# Substitutions in a nanobody against Cytoglobin-1

The target is Cytoglobin-1 from Pectinidae.

Target sequence: MGNVPGHCLGRNRNRLSSYLTPAEKIILRTTLELIKDDLHDLGVIVFVRFFETEPKLKRLFPKIVRVNENNELELEMDGEMLRKHGHNVMHTLGGAIENMEESDFMNTVIIAIGSTHVRRKVKGKMLYHLWPSLDYGLRDVLQERYTREVAAAWKKLFYYTINQMRRGMKASKFGINKATDV

Starting nanobody, numbered sequentially along the chain: EVQLVESGGGVVQPGGSLRLSCAASGFTIEDYNMYWYRQAAGIERELIASILAPDITYYVDSVKGRFTISRDNSENTMYLQMNSLRAEDTGLYYCARNDFPLEDISLSQVLKFGYWGQGTLVTVSS

A model of the two together, with the target as the first chain:
């Protein structure tokens, strides 16, 4: 399950810097700089949209969801926890862009971040469902600067990151320690 | 409060072995990424090994195969087993912890360390 259709993630291509073209790297660095001061708010936008489109998944985020007076799951829309989670998601993507040339350790950290989602009962395939919401949030912030080429580059980054996180989720399930210099 | 105390350093001949310990207090070691750094004279501290999540480990190339990082959660202690020591392994060895626990850390925060031990000296000489 390490391969994504249309993307070759073989041994020599486990590094983000080898996976991206020079043009894609420039696009990602340039657009990150444009949105860098808005990453916390963007994270909130993305997760609000995600829960609007995937309401059944709210139960997987007990730190940002409460049971209301009608015994229904409800987002704490003004809560510190929502902003904190959105911050962590967006800053992980931003950190991958900023450190794409320093990839061996950073890749290991992304794998480790993935392993923490097993303890939260997040299924690996669910992580891909975040893309439409991320796409929505990026379009909202970047407006006409969010071209087809920009969207494709961010999608490529997102899928790479999710694929690395899933390696950590698999390792955690089987109790296998994967010291990853791959 | 949060404290990290290294021990186990000393003088050893090339090819020898040492086991370093990092005793932690004020937090649960299992909840955090933990790191070993070393500092040779005239050089900035360098990451040499880390233990992330339950059992995900990382080693830089120069120590891979010779050093083993581990932890004992019941004793709240991290270890570094160092085998086949070389002269270039000489330096002051530090353990470190990130500012945030595993479940709250982002990739941009993973190299930000608010907590360091005092270091333990390892000298490899003939």
């Amino acid at each position: 399950m390490g391969n994504v259709p249309g993307h070759c993630l073989g041994r020599n291509r486990n590094r983000l810097s080898s996976y991206l073209t020079p043009a894609e790297k420039i696009i990602l660095r340039t657009t990150l700089e444009l949105i860098k001061d808005d990453l916390h708010d963007l994270g909130v936008i993305v997760f609000v949209r995600f829960f609007e489109t995937e309401p059944k998944l709210k139960r997987l985020f007990p730190k940002i969801v409460r049971v209301n007076e009608n015994n229904e799951l409800e987002l704490e829309m003004d809560g510190e926890m929502l902003r904190k989670h959105g911050h962590n998601v967006m800053h992980t993507l931003g950190g991958a862009i900023e450190n794409m040339e320093e990839s061996d350790f950073m890749n290991t950290v992304i794998i480790a971040i993935g392993s923490t989602h097993v303890r939260r009962k997040v299924k690996g395939k669910m992580l891909y469902h975040l893309w439409p919401s991320l796409d929505y949030g990026l379009r909202d912030v970047l407006q006409e600067r969010y071209t087809r080429e920009v969207a494709a580059a961010w999608k490529k980054l997102f899928y790479y990151t999710i694929n690395q996180m899933r390696r950590g989720m698999k390792a955690s399930k089987f109790g296998i320690n994967k010291a990853t210099d791959v | 409060e949060v404290q990290l105390v290294e021990s186990g350093g000393g003088v050893v001949q090339p090819g020898g072995s040492l086991r370093l310990s990092c005793a932690a207090s004020g937090f649960t070691i299992e909840d955090y990424n933990m790191y070993w750094y070393r500092q040779a004279a005239g050089i900035e501290r360098e990451l040499i090994a880390s233990i992330l999540a339950p059992d995900i480990t990382y080693y830089v190339d120069s120590v891979k195969g010779r050093f083993t990082i581990s932890r004992d959660n019941s004793e709240n202690t991290m270890y570094l087993q160092m085998n086949s020591l070389r002269a270039e392994d000489t330096g002051l060895y530090y353990c470190a912890r990130n500012d945030f626990p595993l479940e709250d850390i982002s990739l941009s925060q993973v190299l930000k360390f608010g907590y360091w031990g005092q270091g333990t000296l390892v000298t490899v000489s003939s």

All structures here are computed rather than measured, so every effect on binding is a prediction.

## The CDR3 and CDR2 loops

The predicted outcome of L102A/S106N/V110A for engagement of the target is an improvement. All three substitutions lie in the binder's CDR3. S106 rests against target N88 and H91, whereas the longer N106 also reaches target T92 and hydrogen-bonds to N88. Binder S108 gains a hydrogen bond to the target H91 backbone. These additions may outweigh the contact with target F105 that A110 gives up, while position 102 only grazes target T116 either way. No single substitution can be credited, and all three pass into the incumbent, the best design so far.

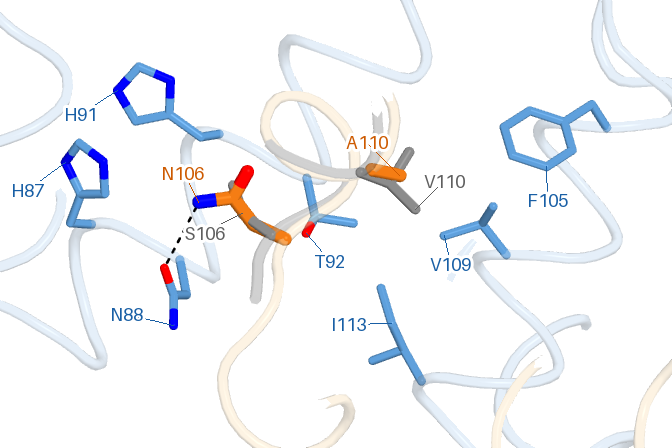
S106N and V110A near target N88, H91, T92, F105 and V109, with old side chains gray, new ones orange and target residues blue. Dashes in these pictures mark polar contacts in a single prediction; the text follows the consensus of the predictions, so the two can differ.

For the P54V/N106T mutant, the computed verdict is detrimental. In CDR2, P54 lies against target S115, which V54 only brushes. T106 keeps target N88 and H91 but loses T92 and the hydrogen bond to N88, and binder D104 loses its backbone bond to the same asparagine. Loosening both loops together may explain the result, without showing that either substitution is harmful alone.

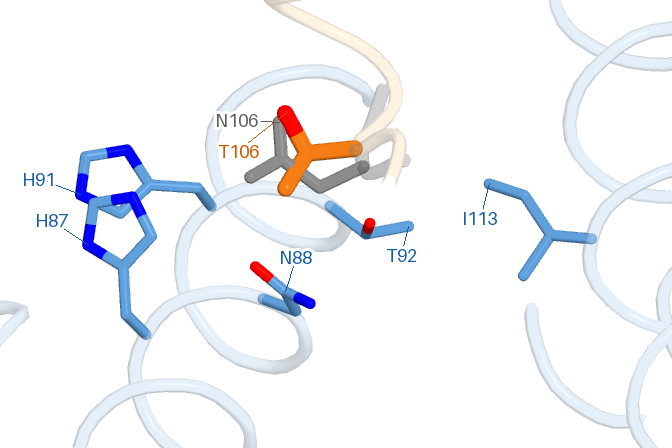
N106T beside target N88, H91 and T92.

Modelled binding by Y58N/E103V trails that of the incumbent by a wide margin. The ring of Y58 in CDR2 covers target D104, F105 and T108, while the smaller N58 reaches only T108, albeit with a hydrogen bond. In CDR3, the backbone bond from E103 to target R120 disappears with valine. One new polar contact apparently cannot repay both losses.

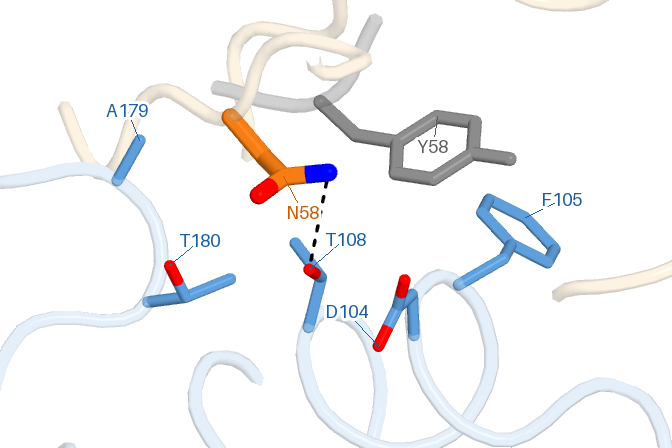
Y58N beside target D104, F105 and T108.

Set against the incumbent, P54V/A110V is predicted to bind more tightly. A110 touches only target V109, but the restored valine spans target F105, M106 and V109, and binder L111 now reaches M106 too. V54 here preserves the contact that proline makes with target S115. Fuller coverage of a hydrophobic patch is a plausible cause, although the substitutions are not separated. Both are carried forward.

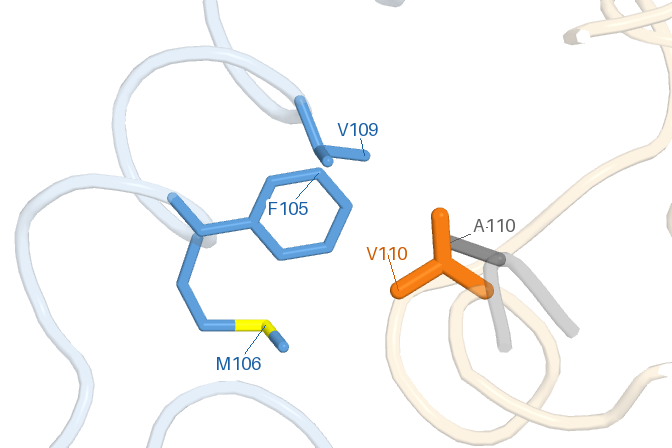
A110V beside target F105, M106 and V109.

## Around target T92 and V109

The expected outcome of L107Y/V110I is a large loss of binding. L107 in CDR3 nestles among target T92, G95, A96, M106, V109 and I110. Tyrosine lies instead against target H91, T92, V109 and I113, and its backbone hydrogen bond moves from target T92 to N99. I110 loses target M106, the pose shifts, and neighbouring CDR3 contacts fall away. This largely nonpolar surface seems too snug for the enlarged pair.

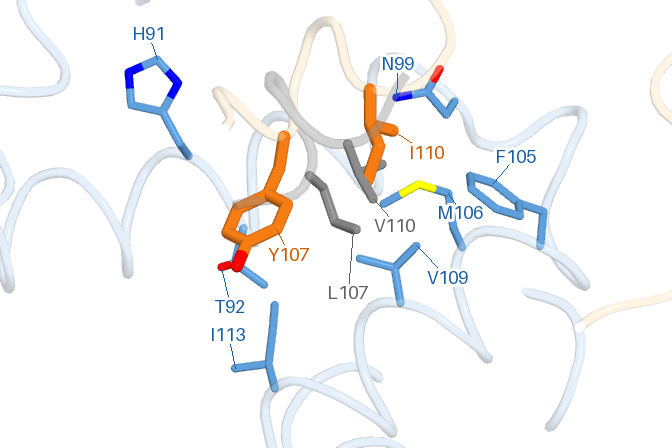
L107Y and V110I among target H91, T92, N99, F105 and V109.

The prediction for D55S/S108R/L111T is strongly detrimental. In the incumbent, D55 in CDR2 hardly meets the target, S108 bonds to the target H91 backbone, and L111 lies on target F105 and M106. The mutant cannot be placed reliably, so its contacts are unknown. Arginine may crowd the site of a small serine, and threonine offers less nonpolar surface than leucine.

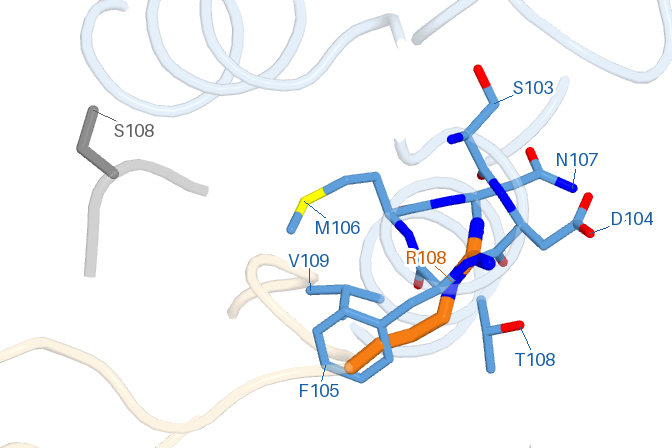
S108R, with the mutant laid onto the incumbent's pose, near target D104, F105, M106 and V109.

Computed binding by L52T/I105M falls below that of the incumbent. L52 in CDR2 spans target T108, V109 and A112, and the shorter, more polar threonine no longer reaches V109. Binder position 105 only skims target I113 with either side chain. Binder D104 and S108 also lose hydrogen bonds, so the cost may be spread across both loops.

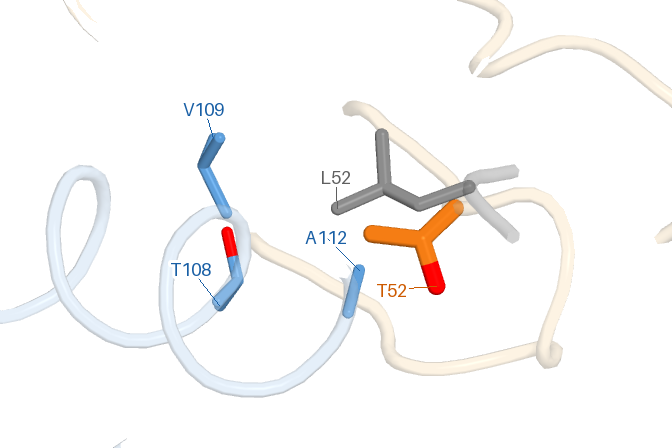
L52T beside target T108, V109 and A112.

## Beside target N88 and H91

Compared with the incumbent, S50R/T57N/N106R is expected to bind far more weakly. S50 and T57 in CDR2 make only glancing contacts, while N106 fits against target N88, H91 and T92. No dependable bound arrangement emerges for the mutant. Two long, positively charged arginines may be hard to accommodate where compact residues sit, but no new contacts are available to confirm this.

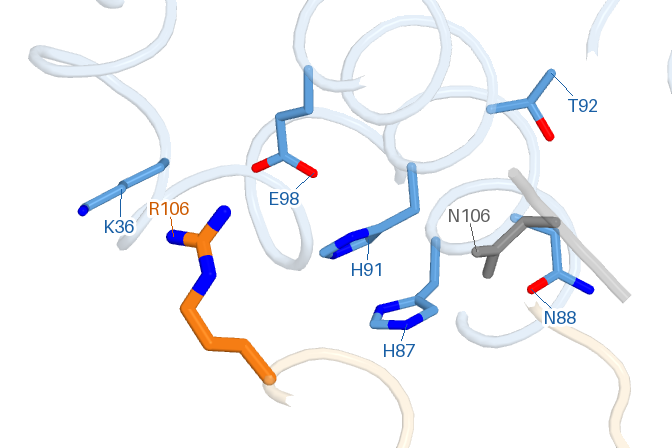
N106R, with the mutant laid onto the incumbent's pose, near target N88, H91 and T92.

After Y58V/I105W/N106L, predicted binding deteriorates sharply. Valine removes the ring that covers target D104, F105 and T108, and leucine removes the polar amide beside target N88. Tryptophan adds considerable bulk where I105 merely brushes target I113. Any of these could contribute, since the binder again finds no well-defined placement.

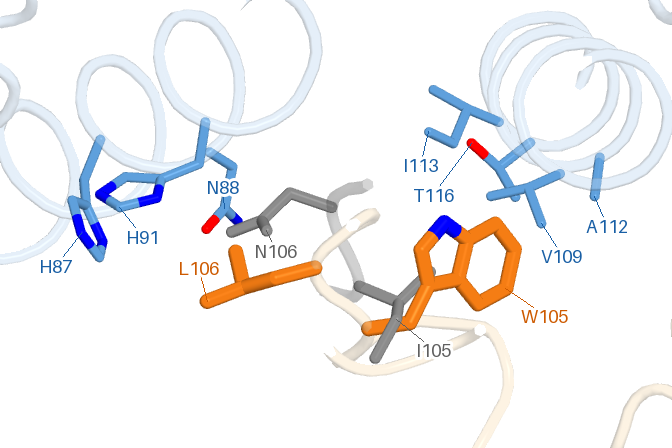
N106L and I105W near target N88, H91, V109 and I113.

The modelled outcome of F100V/N106T/Q109N, all in CDR3, is an improvement. T106 lies against target N88, H91 and T92 without the hydrogen bond that asparagine makes. Position 100 has no lasting target contact before or after, and N109 gives up a faint touch on target H87 and N88. Binder D104 and L107 even lose their backbone bonds to target N88 and T92, respectively. The contacts therefore do not explain the gain. All three substitutions enter the incumbent.

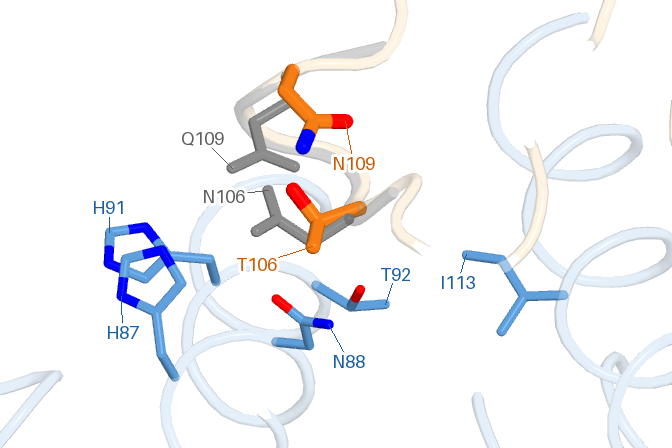
N106T and Q109N near target H87, N88, H91 and T92.

## Around binder positions 56 and 107

For I56P/S108A, the computed verdict is highly unfavorable. P56 in CDR2 keeps the isoleucine's contacts with target I111 and A112 and adds target T108. A108 still touches target H91 but, lacking a hydroxyl, loses the hydrogen bond to its backbone. That missing bond, or the constraint proline places on the loop, may outweigh the added contact.

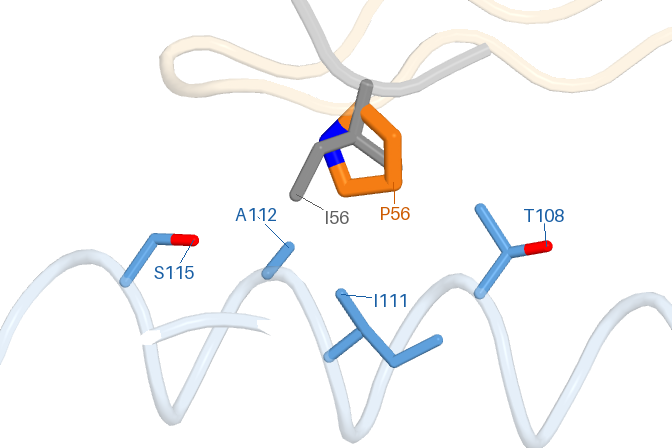
I56P beside target T108, I111 and A112.

Predicted binding by I56M/T57L/L107Q lags far behind that of the incumbent. M56 retains target I111 and A112 and adds N177, while binder position 57 stays peripheral. Q107 occupies much of the leucine's site, losing target V109 and gaining a backbone bond to target N99. A likely cost is burial of a polar amide among mostly nonpolar neighbours, though the CDR2 substitutions may share responsibility.

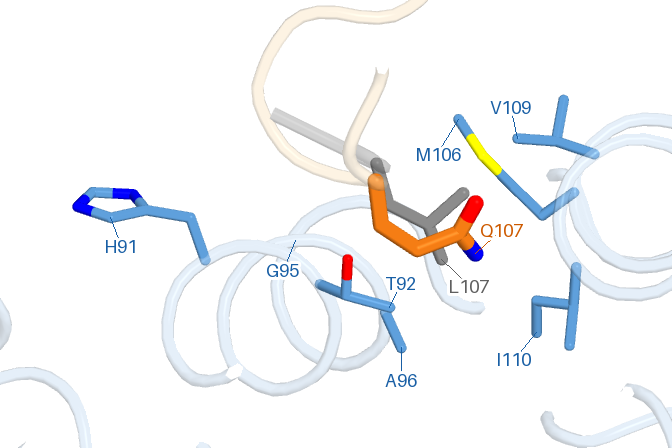
L107Q among target T92, G95, A96, M106, V109 and I110.

Next to the incumbent, T106L/L107N/S108N is modelled as a much weaker binder. It adopts a different pose, in which L106 meets target I113 instead of N88, H91 and T92. N107 leaves the leucine's site and only grazes target K84 and N88, and N108 makes no persistent contact. Exchanging a polar, nonpolar, polar pattern for this one appears to break the loop's match to the helices.

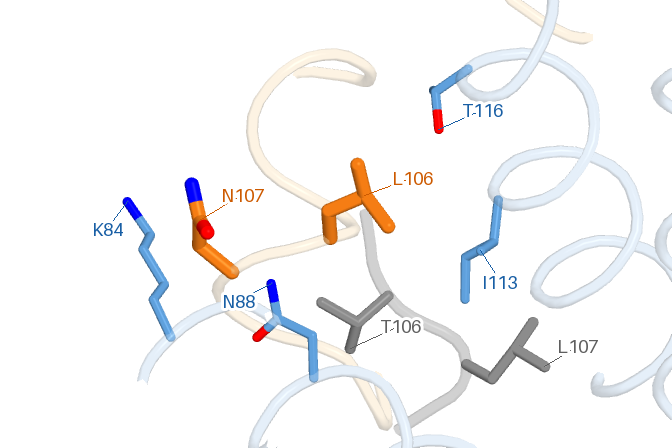
L107N and T106L, with the incumbent laid onto the new pose, near target K84, N88, I113 and T116.

With V54T/T57V/L107K, expected binding deteriorates. K107 holds none of the leucine's contacts, consistent with the cost of burying a charge, and T54 only brushes target S115. The pose shifts, drawing binder L52 away from target T108 and V109. In exchange, V57 meets target A179 and T180, pairing backbones with the latter, and binder Y35 hydrogen-bonds to target T108. These new contacts may cushion the loss.

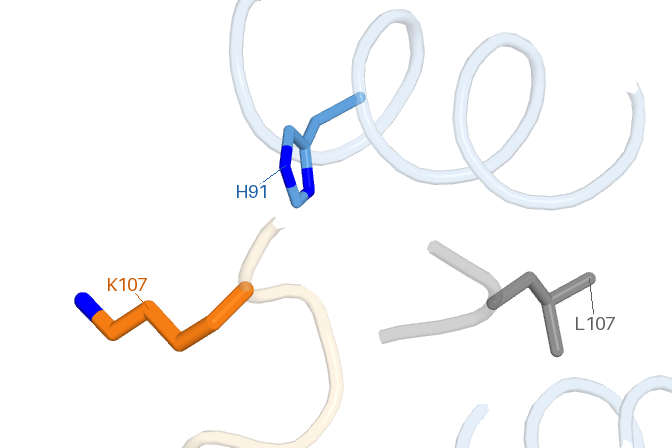
L107K, with the incumbent laid onto the new pose, near target H91.

## The target helix from F105 to R120 and its surroundings

The predicted outcome of A53N/I105Y is a large loss. Both original residues touch the target only lightly. N53 in CDR2 now hydrogen-bonds to target S115 and the A112 backbone, while Y105 presses on target V109 and I113 and bonds to the I113 backbone. However, binder V54, T106 and V110 lose their hold on target S115, T92 and M106, respectively. The larger side chains may make their own contacts by propping the interface apart elsewhere.

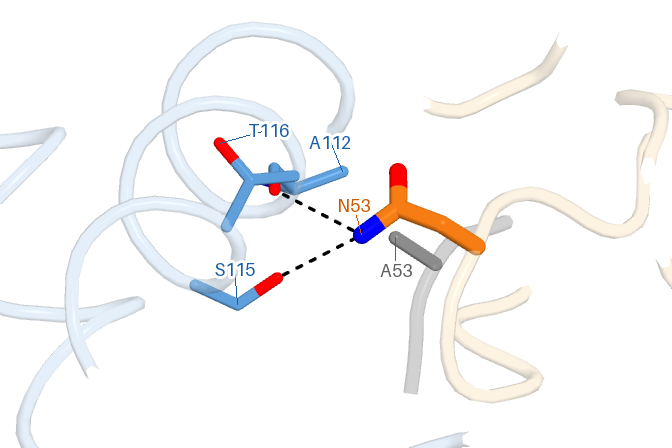
A53N beside target A112, S115 and T116.

The modelled verdict on L107V/V110E is severely detrimental. The shorter V107 keeps target T92, G95 and I110 but no longer reaches A96, M106 or V109. E110 places a carboxylate against nonpolar target F105 and V109 and loses M106. Binder Y35 and L111 also lose contacts on this patch. An underfilled site and a poorly solvated charge are both plausible causes.

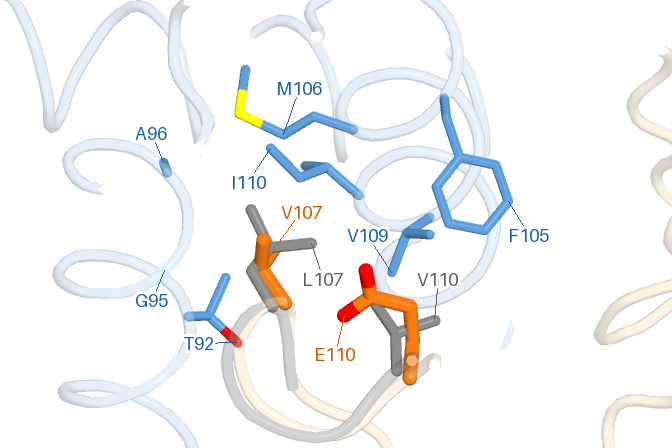
L107V and V110E among target T92, G95, F105, M106, V109 and I110.

Computed binding by Y58T/E103V/D104S falls far short of the incumbent's. In the incumbent, binder E103 and D104 form salt bridges with target R120 and K84, respectively. The mutant lacks both charges, as well as the ring over target F105 and T108, and its position on the target is uncertain. Losing aromatic packing and charge pairing together probably accounts for this, in unknown proportions.

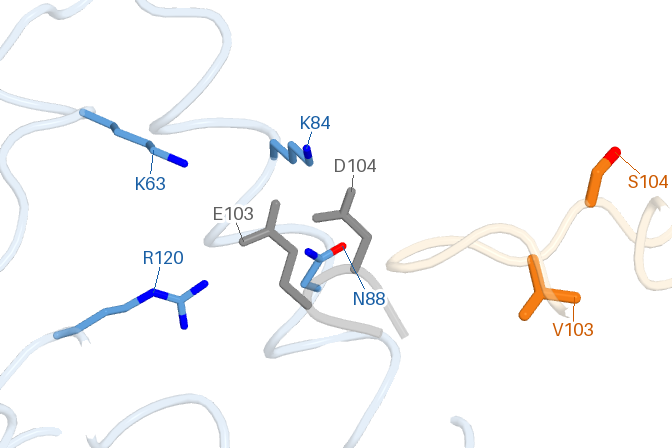
E103V and D104S, with the mutant laid onto the incumbent's pose, near target K63, K84, N88 and R120.

Against the incumbent, S50D/L52F is predicted to bind more weakly. F52 meets the same target residues as leucine, T108, V109 and A112, and D50 skims target F105 as serine does. The losses lie nearby: binder Y35 leaves target F105, and binder V110 and L111 leave target M106. Extra bulk or a new charge in CDR2 may disturb this hydrophobic cluster, and the incumbent stands.

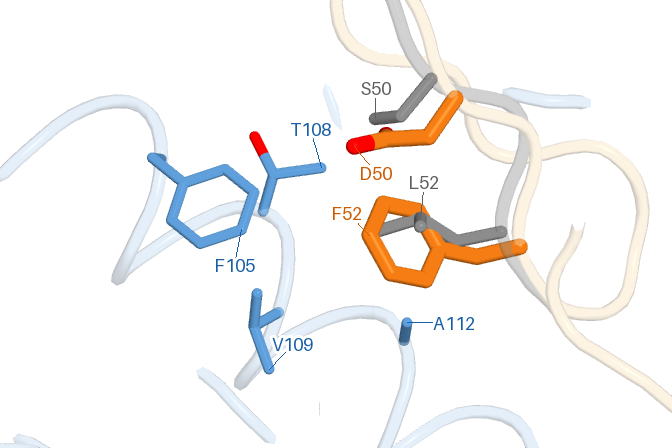
L52F and S50D near target F105, T108, V109 and A112.

## The whole interface

The best design overall is the incumbent established by F100V/N106T/Q109N. It differs from the start by P54V/F100V/L102A/S106T/Q109N and is predicted to bind far better, with a confidently modelled interface.

Final sequence: EVQLVESGGGVVQPGGSLRLSCAASGFTIEDYNMYWYRQAAGIERELIASILAVDITYYVDSVKGRFTISRDNSENTMYLQMNSLRAEDTGLYYCARNDVPAEDITLSNVLKFGYWGQGTLVTVSS

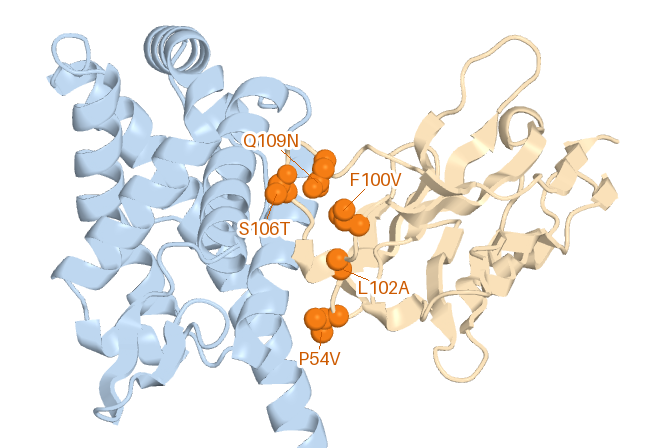
The final complex, with the target pale blue, the binder pale orange and side chains that differ from the start shown as orange spheres.

The predictions favor a closely fitted hydrophobic centre. Binder L107 fills the site bounded by target T92, G95, A96, M106, V109 and I110, while binder V110 and L111 cover target F105 and M106. Y35 in CDR1 and L47 in the framework also meet target F105. Along the same helix, CDR2 does best with aliphatic L52, V54 and I56 and aromatic Y58.

Around this centre, the favored side chains are compact or complementary in charge. Binder position 106 suits a small, neutral polar residue such as threonine or asparagine, and S108 supplies a hydroxyl to the target H91 backbone. Acidic residues at binder positions 103 and 104 pair with target R120 and K84.

Because every mutant combines substitutions, these preferences remain inferences. Within that limit, the predictions argue against replacing binder L107 with a polar, charged, shorter or aromatic residue, removing the Y58 ring, adding charge beside target F105, or enlarging binder positions 53 and 105 together. They favor preserving the packing across both loops over adding hydrogen bonds at its expense.